A binder for this site on a DUF2218 domain-containing protein from unclassified Roseateles faces a mixed chemical problem. The surface is largely helical, and it sets aromatic and aliphatic side chains, which favor burial, among lysines and arginines, whose charges need water or a polar partner.

Target sequence: MLKSQASVATPMAEQFLFKLAKHFAKKIPVQQESHQAQLRFEFGDCRMSIAGEGESLALVFDCETPDAATQQRLHWVLDAHLELLTRREPLRPVWRALES

Starting minibinder, 94 residues: DEDEDEDELERLLAAVEELLSEGGDDDDEFDRAMDLMDRIFDIAASNGLEAALRRLLDRALRRLASSDDPRERRGARDYRALARFVITWFRAFQ

Folding the sequences together gives this model.
């Protein structure tokens, strides 16, 4: 399993988590708690969570996928949704590989 | 029938453009935009119209970016994000 992470610093982190979780729940299994949500795609998993507070508030994406191709698919899906959410003040996730 | 499907794609893209130009960042705006995008994807994917969709997106983007109306020029960024979203869905789910 490959792991990857992106962190998006924004005062809107909680609102973005809510909007994304609500949207994805129409299409895939989503387990949502107050400040985190698990997105269960057929091709991988993504956990969204809130890190920091105040000016350091961030939305964190933790992804786990079987291989590099599915990792690219999951990153593409998340990038596209975030691009639309942040169209007026663009924020782009920067993905980094993590050791499994 | 391909012409009818392309006309429907064009109508749906205009609807998304109008939705985004109304401007709110409320919860309902994102959900409505996503519903329209799902519809656009389904039509284009089911009928093999990715090339037509790319052409329509590019044409609309050039129109907005070169408009005399400053609001339309500002909206070109929103539309660029939409165009990228649609193309990414094709790549992710081919």
């Amino acid at each position: 399993m490959l792991k990857s992470q992106a962190s998006v610093a924004t005062p809107m982190a909680e609102q973005f988590l809510f909007k994304l979780a609500k949207h994805f729940a129409k299409k895939i299994p989503v387990q949502q708690e107050s400040h985190q949500a698990q997105l269960r795609f057929e091709f991988g998993d993504c956990r969204m969570s809130i890190a920091g507070e105040g000016e350091s508030l961030a939305l964190v994406f933790d992804c786990e996928t079987p291989d590099a191709a599915t990792q690219q698919r999951l990153h593409w899906v998340l990038d596209a949704h975030l691009e639309l959410l942040t169209r007026r003040e663009p924020l782009r996730p920067v993905w980094r590989a993590l050791e499994s | 029938d391909e012409d009818e499907d392309e006309d429907e794609l064009e109508r749906l893209l205009a609807a998304v453009e109008e939705l985004l130009s109304e401007g709110g960042d409320d919860d309902d705006e994102f959900d409505r935009a996503m519903d329209l995008m799902d519809r656009i994807f389904d039509i284009a994917a089911s009928n093999g119209l990715e090339a037509a969709l790319r052409r329509l997106l590019d044409r609309a983007l050039r129109r907005l970016a070169s408009s005399d109306d400053p609001r339309e020029r500002r909206g070109a960024r929103d539309y660029r994000a939409l165009a990228r979203f649609v193309i990414t869905w094709f790549r992710a789910f081919q």

All structures and outcomes here are model predictions, and none comes from an experiment. Each trial alters the incumbent, meaning the best design so far, and is compared with it. Substitutions always refer to the binder.

## Trial 1: F85L

F85L replaces an aromatic ring in helix 4. The starting design has no reliable pose, so the old contacts are unknown. The modelled interaction gets stronger, and the variant becomes the incumbent. The leucine rests against target A80 and H81, where it may fit more easily than a rigid ring.

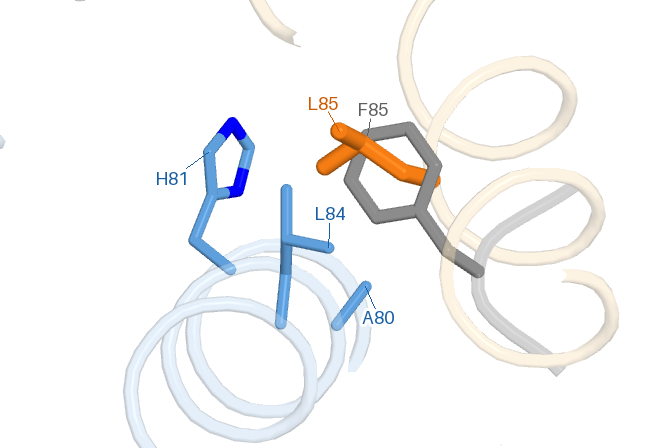
F85L beside target A80, H81 and L84, with the old side chain gray, the new one orange and target residues blue. Each close-up shows one of several predicted models, with close polar atoms joined by dashes; the text follows the consensus of the predictions, so the two can differ.

## Trial 2: W89L

W89L removes a helix 4 tryptophan that lies against target H23 and hydrogen-bonds to H81. It is predicted to be damaging and is dropped. Leucine only grazes H81, while binder F93 trades target F24 and K27 for F43. In this incumbent, the tryptophan may help position its neighbors.

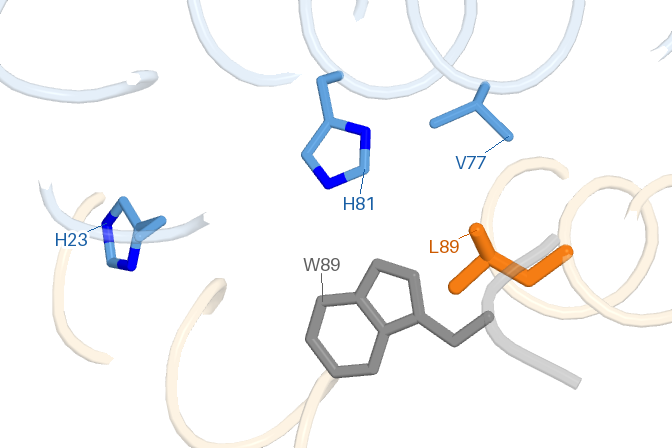
W89L with target H23, V77 and H81.

## Trial 3: F93M

F93M changes a ring near the end of helix 4 that contacts target F24, K27, I28 and F41. The modelled interaction gets weaker, so F93 stays. Methionine keeps only I28, and binder W89 changes partners, losing its hydrogen bond. A flexible chain probably covers this patch less well than a flat ring.

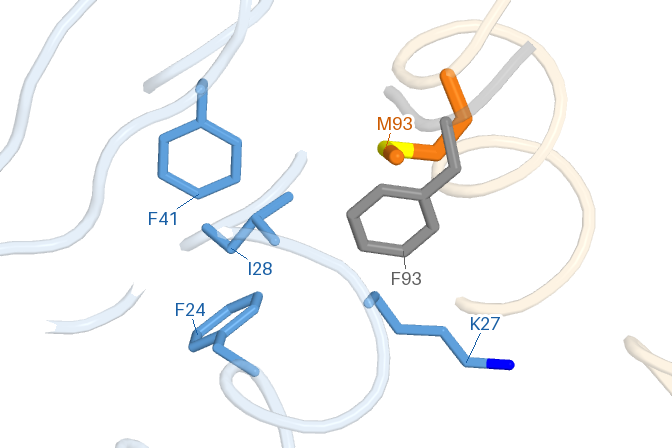
F93M with target F24, K27, I28 and F41.

## Trial 4: D38S/A81L/L85M/T88S

In helix 2, D38 forms salt bridges with target K26 and K27. In helix 4, A81 touches target E83 and L84, L85 touches target A80 and H81, and T88 touches target W76 and V77. D38S/A81L/L85M/T88S is predicted to be advantageous, and all four carry forward.

S38 hydrogen-bonds to target K27, which binder F41 now also contacts. L81 and M85 both meet target L84, M85 keeps target H81, and S88 retains the threonine's partners. Better burial of L84 could explain the gain, but no substitution is isolated.

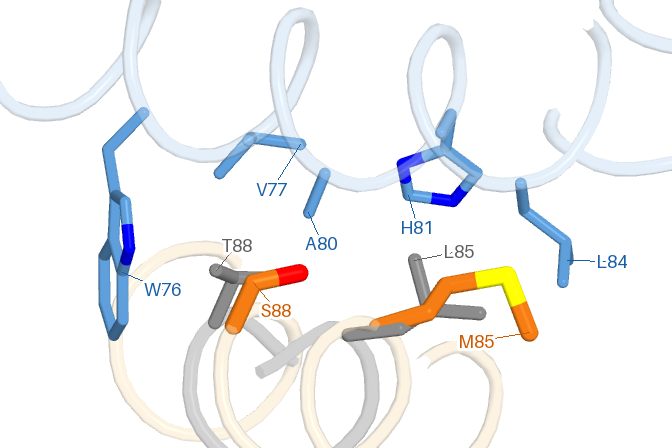
L85M/T88S with target W76, V77, A80, H81 and L84.

## Trial 5: D27Q/L81W/R84I/A92W

D27 in helix 2 grazes target R87 and R88. In helix 4, L81 contacts target L84, R84 pairs with target E83, and A92 touches target F43. With D27Q/L81W/R84I/A92W, the modelled interaction gets much weaker, and the incumbent stands.

The binder docks differently, with Q27 at target K19 and K22, W81 at target E83, and neither I84 nor W92 holding a partner. Two bulky tryptophans and a lost salt bridge may together disfavor the earlier arrangement.

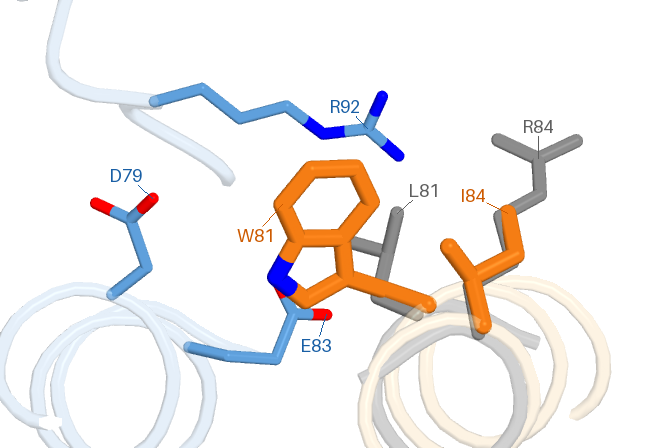
L81W/R84I with target D79, E83 and R92, the old binder overlaid on the new pose.

## Trial 6: F30L

F30L shrinks a helix 2 side chain lying against target L84 and R87. The modelled interaction gets stronger, and the substitution is kept. Leucine holds both contacts, and binder loop residue D25 now reaches target R88. The smaller side chain may let this edge settle closer.

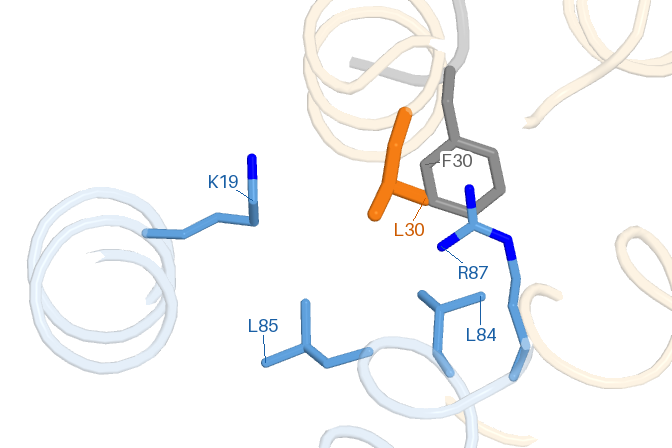
F30L with target K19, L84, L85 and R87.

## Trial 7: G24D/S38E/D42Q/M85R

Loop residue G24 brushes target R87, S38 and D42 in helix 2 make polar contacts with target K27, and M85 lies against target H23, H81 and L84. G24D/S38E/D42Q/M85R is predicted to be severely damaging and is discarded. No dependable pose remains. Burying an arginine and removing the D42 salt bridge are plausible causes, though their effects cannot be separated.

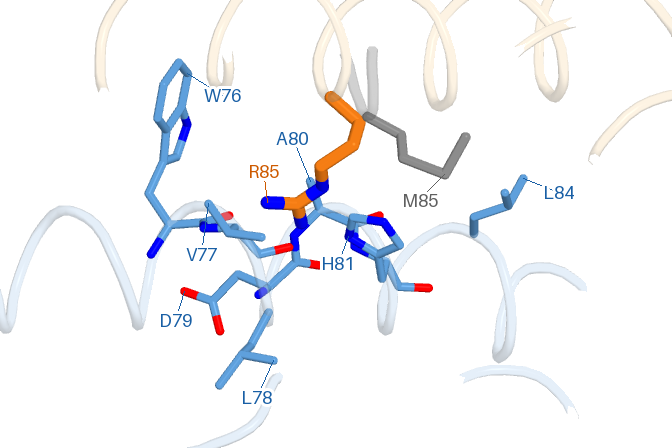
M85R overlaid on the earlier pose, with target residues including A80, H81 and L84.

## Trial 8: W89L

W89L is tried on the current incumbent, where tryptophan contacts target H23, K27 and H81 and hydrogen-bonds to H81. The substitution is predicted to be advantageous and carries forward. Leucine rests only against K27, so the contacts do not explain the gain. The contrast with trial 2 suggests that the intervening substitutions make the tryptophan dispensable.

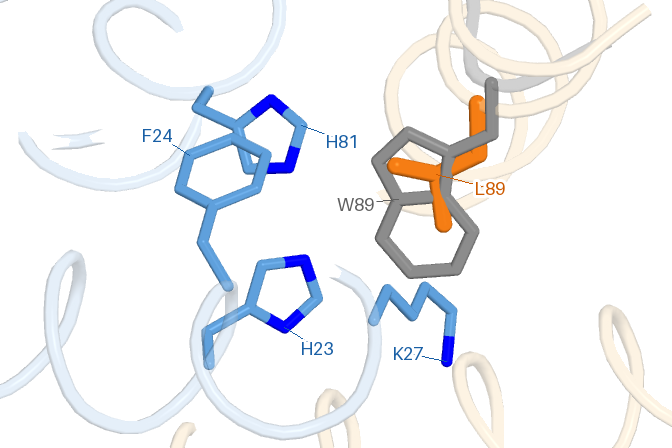
W89L with target H23, F24, K27 and H81.

## Trial 9: L82A

L82A trims a helix 4 leucine that touches target L84. It is predicted to be tolerated, with about the same result, and the incumbent keeps L82. Alanine hardly reaches L84, and binder M34 and M85 lose that contact. New hydrogen bonds, from binder G24 and R77 to target R87 and from binder D27 to target K19, may compensate.

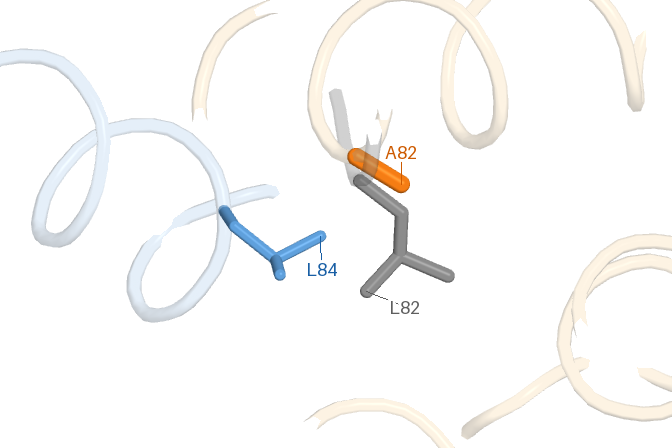
L82A beside target L84.

## Trial 10: F93P

F93P replaces the ring now contacting target K27, I28 and F41. The modelled interaction gets far weaker, and F93 is retained. The pose shifts, proline merely skims target Q72, and hydrogen bonds to target K27 and R73 disappear. Losing the aromatic surface probably matters, and proline may also distort the helix end.

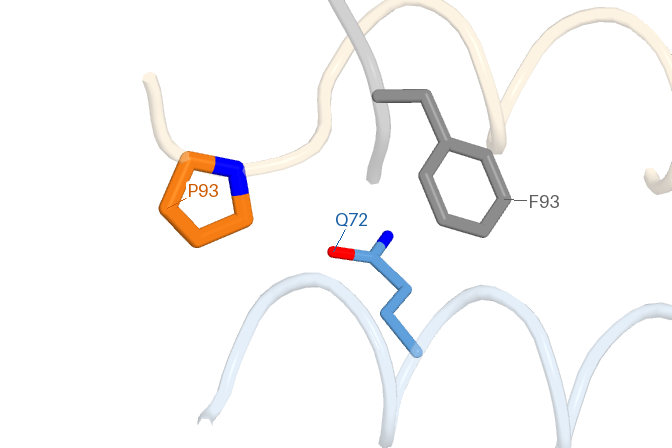
F93P near target Q72, the old binder overlaid on the new pose.

## Trial 11: D26Q/D35W/S88Y/A92D

Loop residue D26 has no lasting partner, while D35 in helix 2 pairs with target K26. S88 touches target V77, and A92 touches target F43 and hydrogen-bonds through its backbone to target R73. D26Q/D35W/S88Y/A92D is predicted to be very damaging and is dropped. The binder cannot be placed reliably. Possible causes include the lost salt bridge, crowding by tyrosine and a charge beside F43.

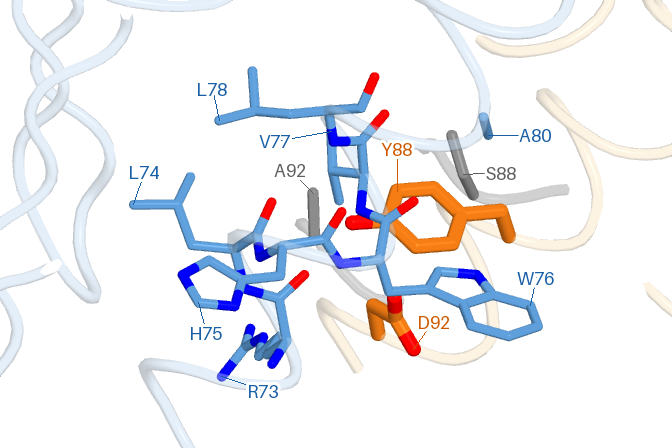
S88Y/A92D overlaid on the earlier pose, with target residues including R73, W76 and V77.

## Trial 12: A15E/S21A/I87L/R91M

A15 and S21 in helix 1 and I87 in helix 4 lack persistent target contacts. R91, also in helix 4, touches target W76, and its backbone hydrogen-bonds to target R73. With A15E/S21A/I87L/R91M the modelled interaction gets stronger, giving a new incumbent.

M91 keeps both contacts and also lies against R73, although binder A92 loses its bond to that arginine. The other three remain off the interface. Removing a positive charge beside R73 may help, but indirect effects of the others cannot be excluded.

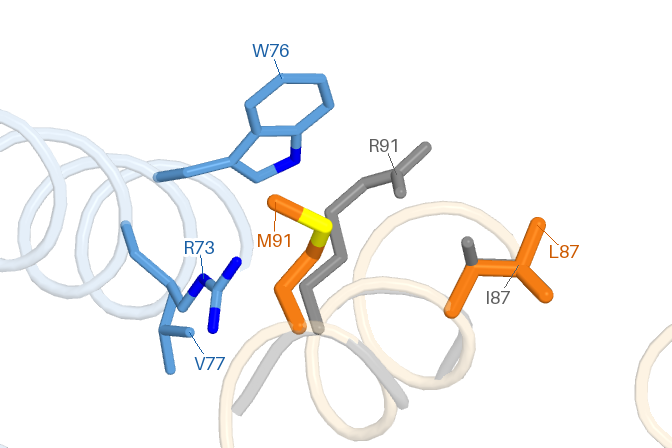
R91M/I87L with target R73, W76 and V77.

## Trial 13: D27Q/L30K/D35N/F93H

Binder D27 and D35 pair with target K19 and K26, respectively. L30 contacts target K19, L84 and R87, and F93 contacts target K27, I28 and F41. D27Q/L30K/D35N/F93H makes the modelled interaction much weaker and is discarded. No trustworthy pose emerges. Removing two acids and adding a lysine probably suits this basic surface poorly, and two nonpolar contacts also become more polar.

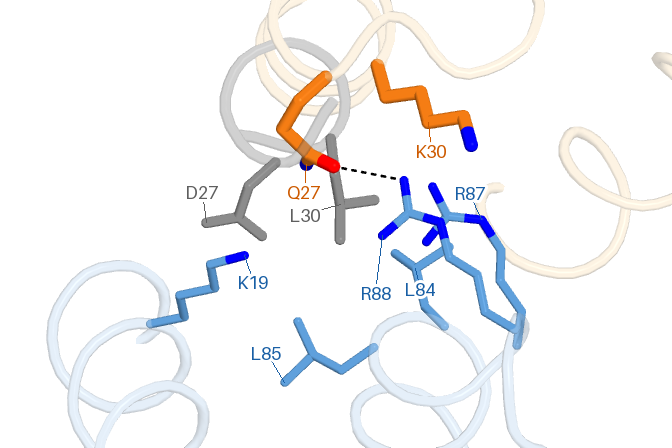
L30K/D27Q with target K19, L84, L85, R87 and R88.

## Trial 14: D31N/D42G/R84E/L89M

In helix 2, D31 and D42 form salt bridges with target K19 and K27, respectively. R84 lightly touches target A80 and E83, as L89 does target H23, F24, K27 and H81. D31N/D42G/R84E/L89M is predicted to be highly damaging, so the incumbent stays.

E84 hydrogen-bonds to target W76, and M89 settles against target F24, K27, V77 and H81, but both salt bridges vanish. Their loss may outweigh the new contacts, and glycine may loosen helix 2.

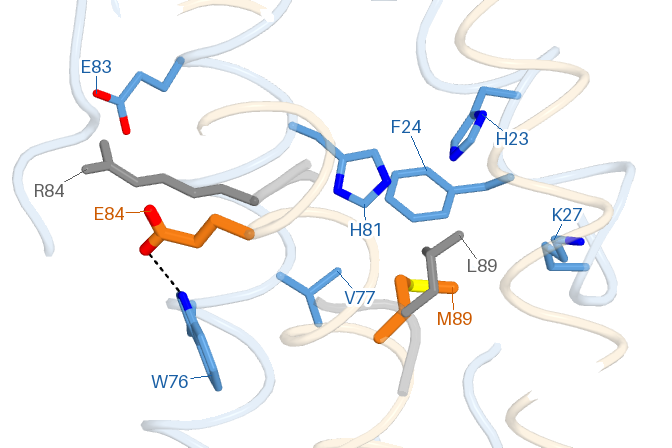
L89M/R84E with target H23, F24, K27, W76, V77, H81 and E83.

## Trial 15: G23Q

G23Q adds a side chain at a loop position with no regular target partner. The modelled interaction is essentially unchanged, and the substitution is not adopted. Glutamine finds no partner either, which probably explains why it is tolerated.

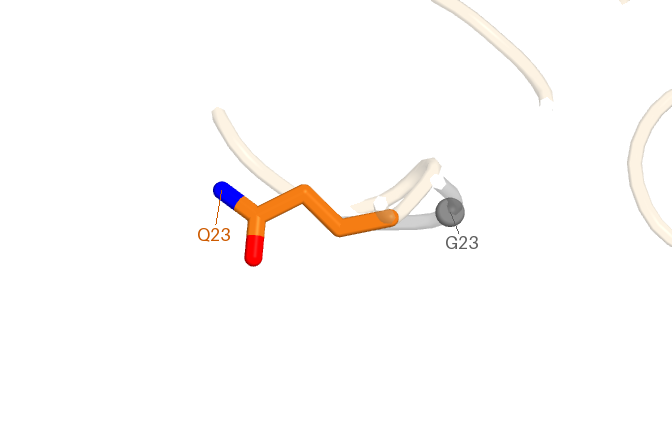
G23Q, with no target residue near enough to show.

## Trial 16: L30Q/D35E/S38E/M91Q

L30 contacts target K19, L84 and R87, D35 pairs with target K26, S38 hydrogen-bonds to target K27, and M91 lies against target R73 and W76. Under L30Q/D35E/S38E/M91Q the modelled interaction gets far weaker, and none carries forward.

Q30 keeps only R87, and E35 disengages while E38 takes over K26 and bonds to target H23. Q91 retains W76 and the backbone bond but no longer rests against R73. Reduced nonpolar contact is one plausible cause.

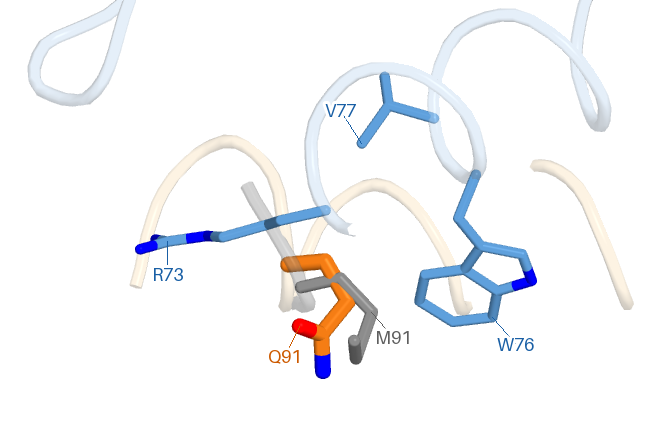
M91Q with target R73, W76 and V77.

## Trial 17: F41L

F41L replaces a helix 2 ring lying against target K27. The substitution is predicted to be damaging and is dropped. Leucine still touches K27, but binder M85, M91 and A92 lose interactions with target L84, R73 and V77, respectively. The ring may help hold the binder at an angle that seats helix 4.

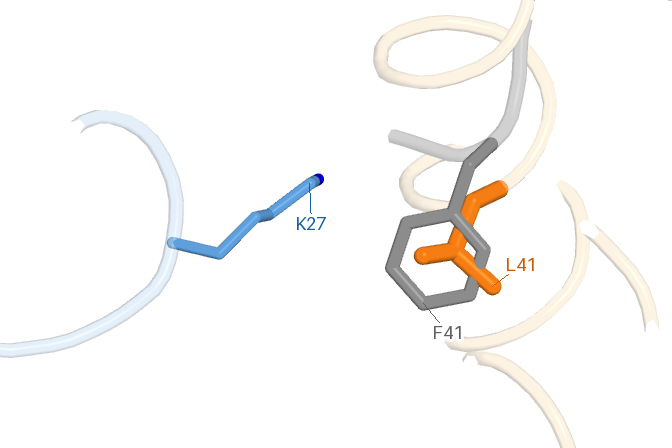
Binder F41L beside target K27.

## Trial 18: L82V

L82V shortens the leucine that contacts target L84. The modelled interaction gets weaker, leaving the incumbent in place. Valine scarcely reaches L84, and binder L30 loses target R87. Since alanine is tolerated in an earlier incumbent, size alone is an unlikely explanation, and valine's beta branching may suit this helix poorly.

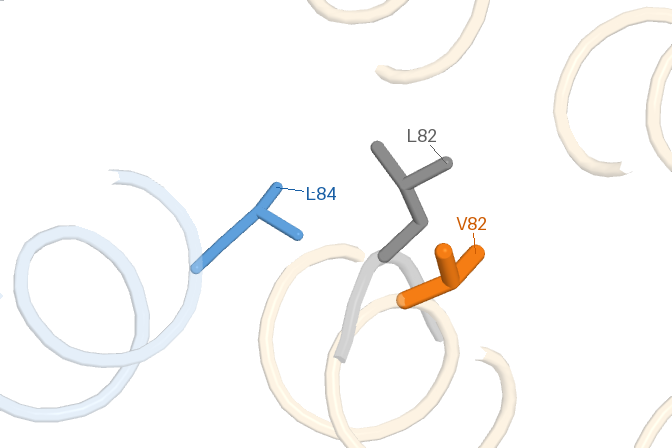
L82V beside target L84.

## What the predictions favor

The best design is the incumbent from trial 12, whose modelled interaction is far stronger than the starting design's and whose interface is confidently predicted. It carries A15E/S21A/F30L/D38S/A81L/F85M/I87L/T88S/W89L/R91M.

Final sequence: DEDEDEDELERLLAEVEELLAEGGDDDDELDRAMDLMSRIFDIAASNGLEAALRRLLDRALRRLASSDDPRERRGARDYRLLARMVLSLFMAFQ

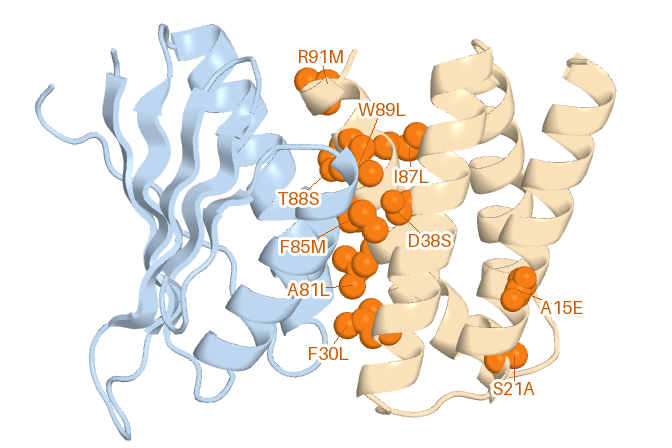
The final complex, with the target pale blue, the binder pale orange and side chains that differ from the start as orange spheres.

The predictions favor a nonpolar center built from helices 2 and 4. Binder L30, M34, L81, L82 and M85 surround target L84, and aliphatic side chains fare better than phenylalanine at positions 30 and 85. Near the end of helix 4, uncharged M91 meets target R73 and W76, and small A92 fits against target F41, F43 and V77. Phenylalanine is preferred over the replacements tried at binder positions 41 and 93, while the choice at 89 depends on the surrounding design.

Around this center, the predictions favor acids facing the target's basic residues. Binder D27 and D31 pair with target K19, D35 with target K26, D42 with target K27, D78 with target R87, and D25 with target R88, while S38 adds a hydrogen bond to target K27. The models disfavor valine at 82 and proline at 93. On the less direct evidence of combined substitutions, they also disfavor stripping away the paired acids, putting charged or polar groups into the nonpolar center, and crowding positions 81, 88 and 92 with large rings.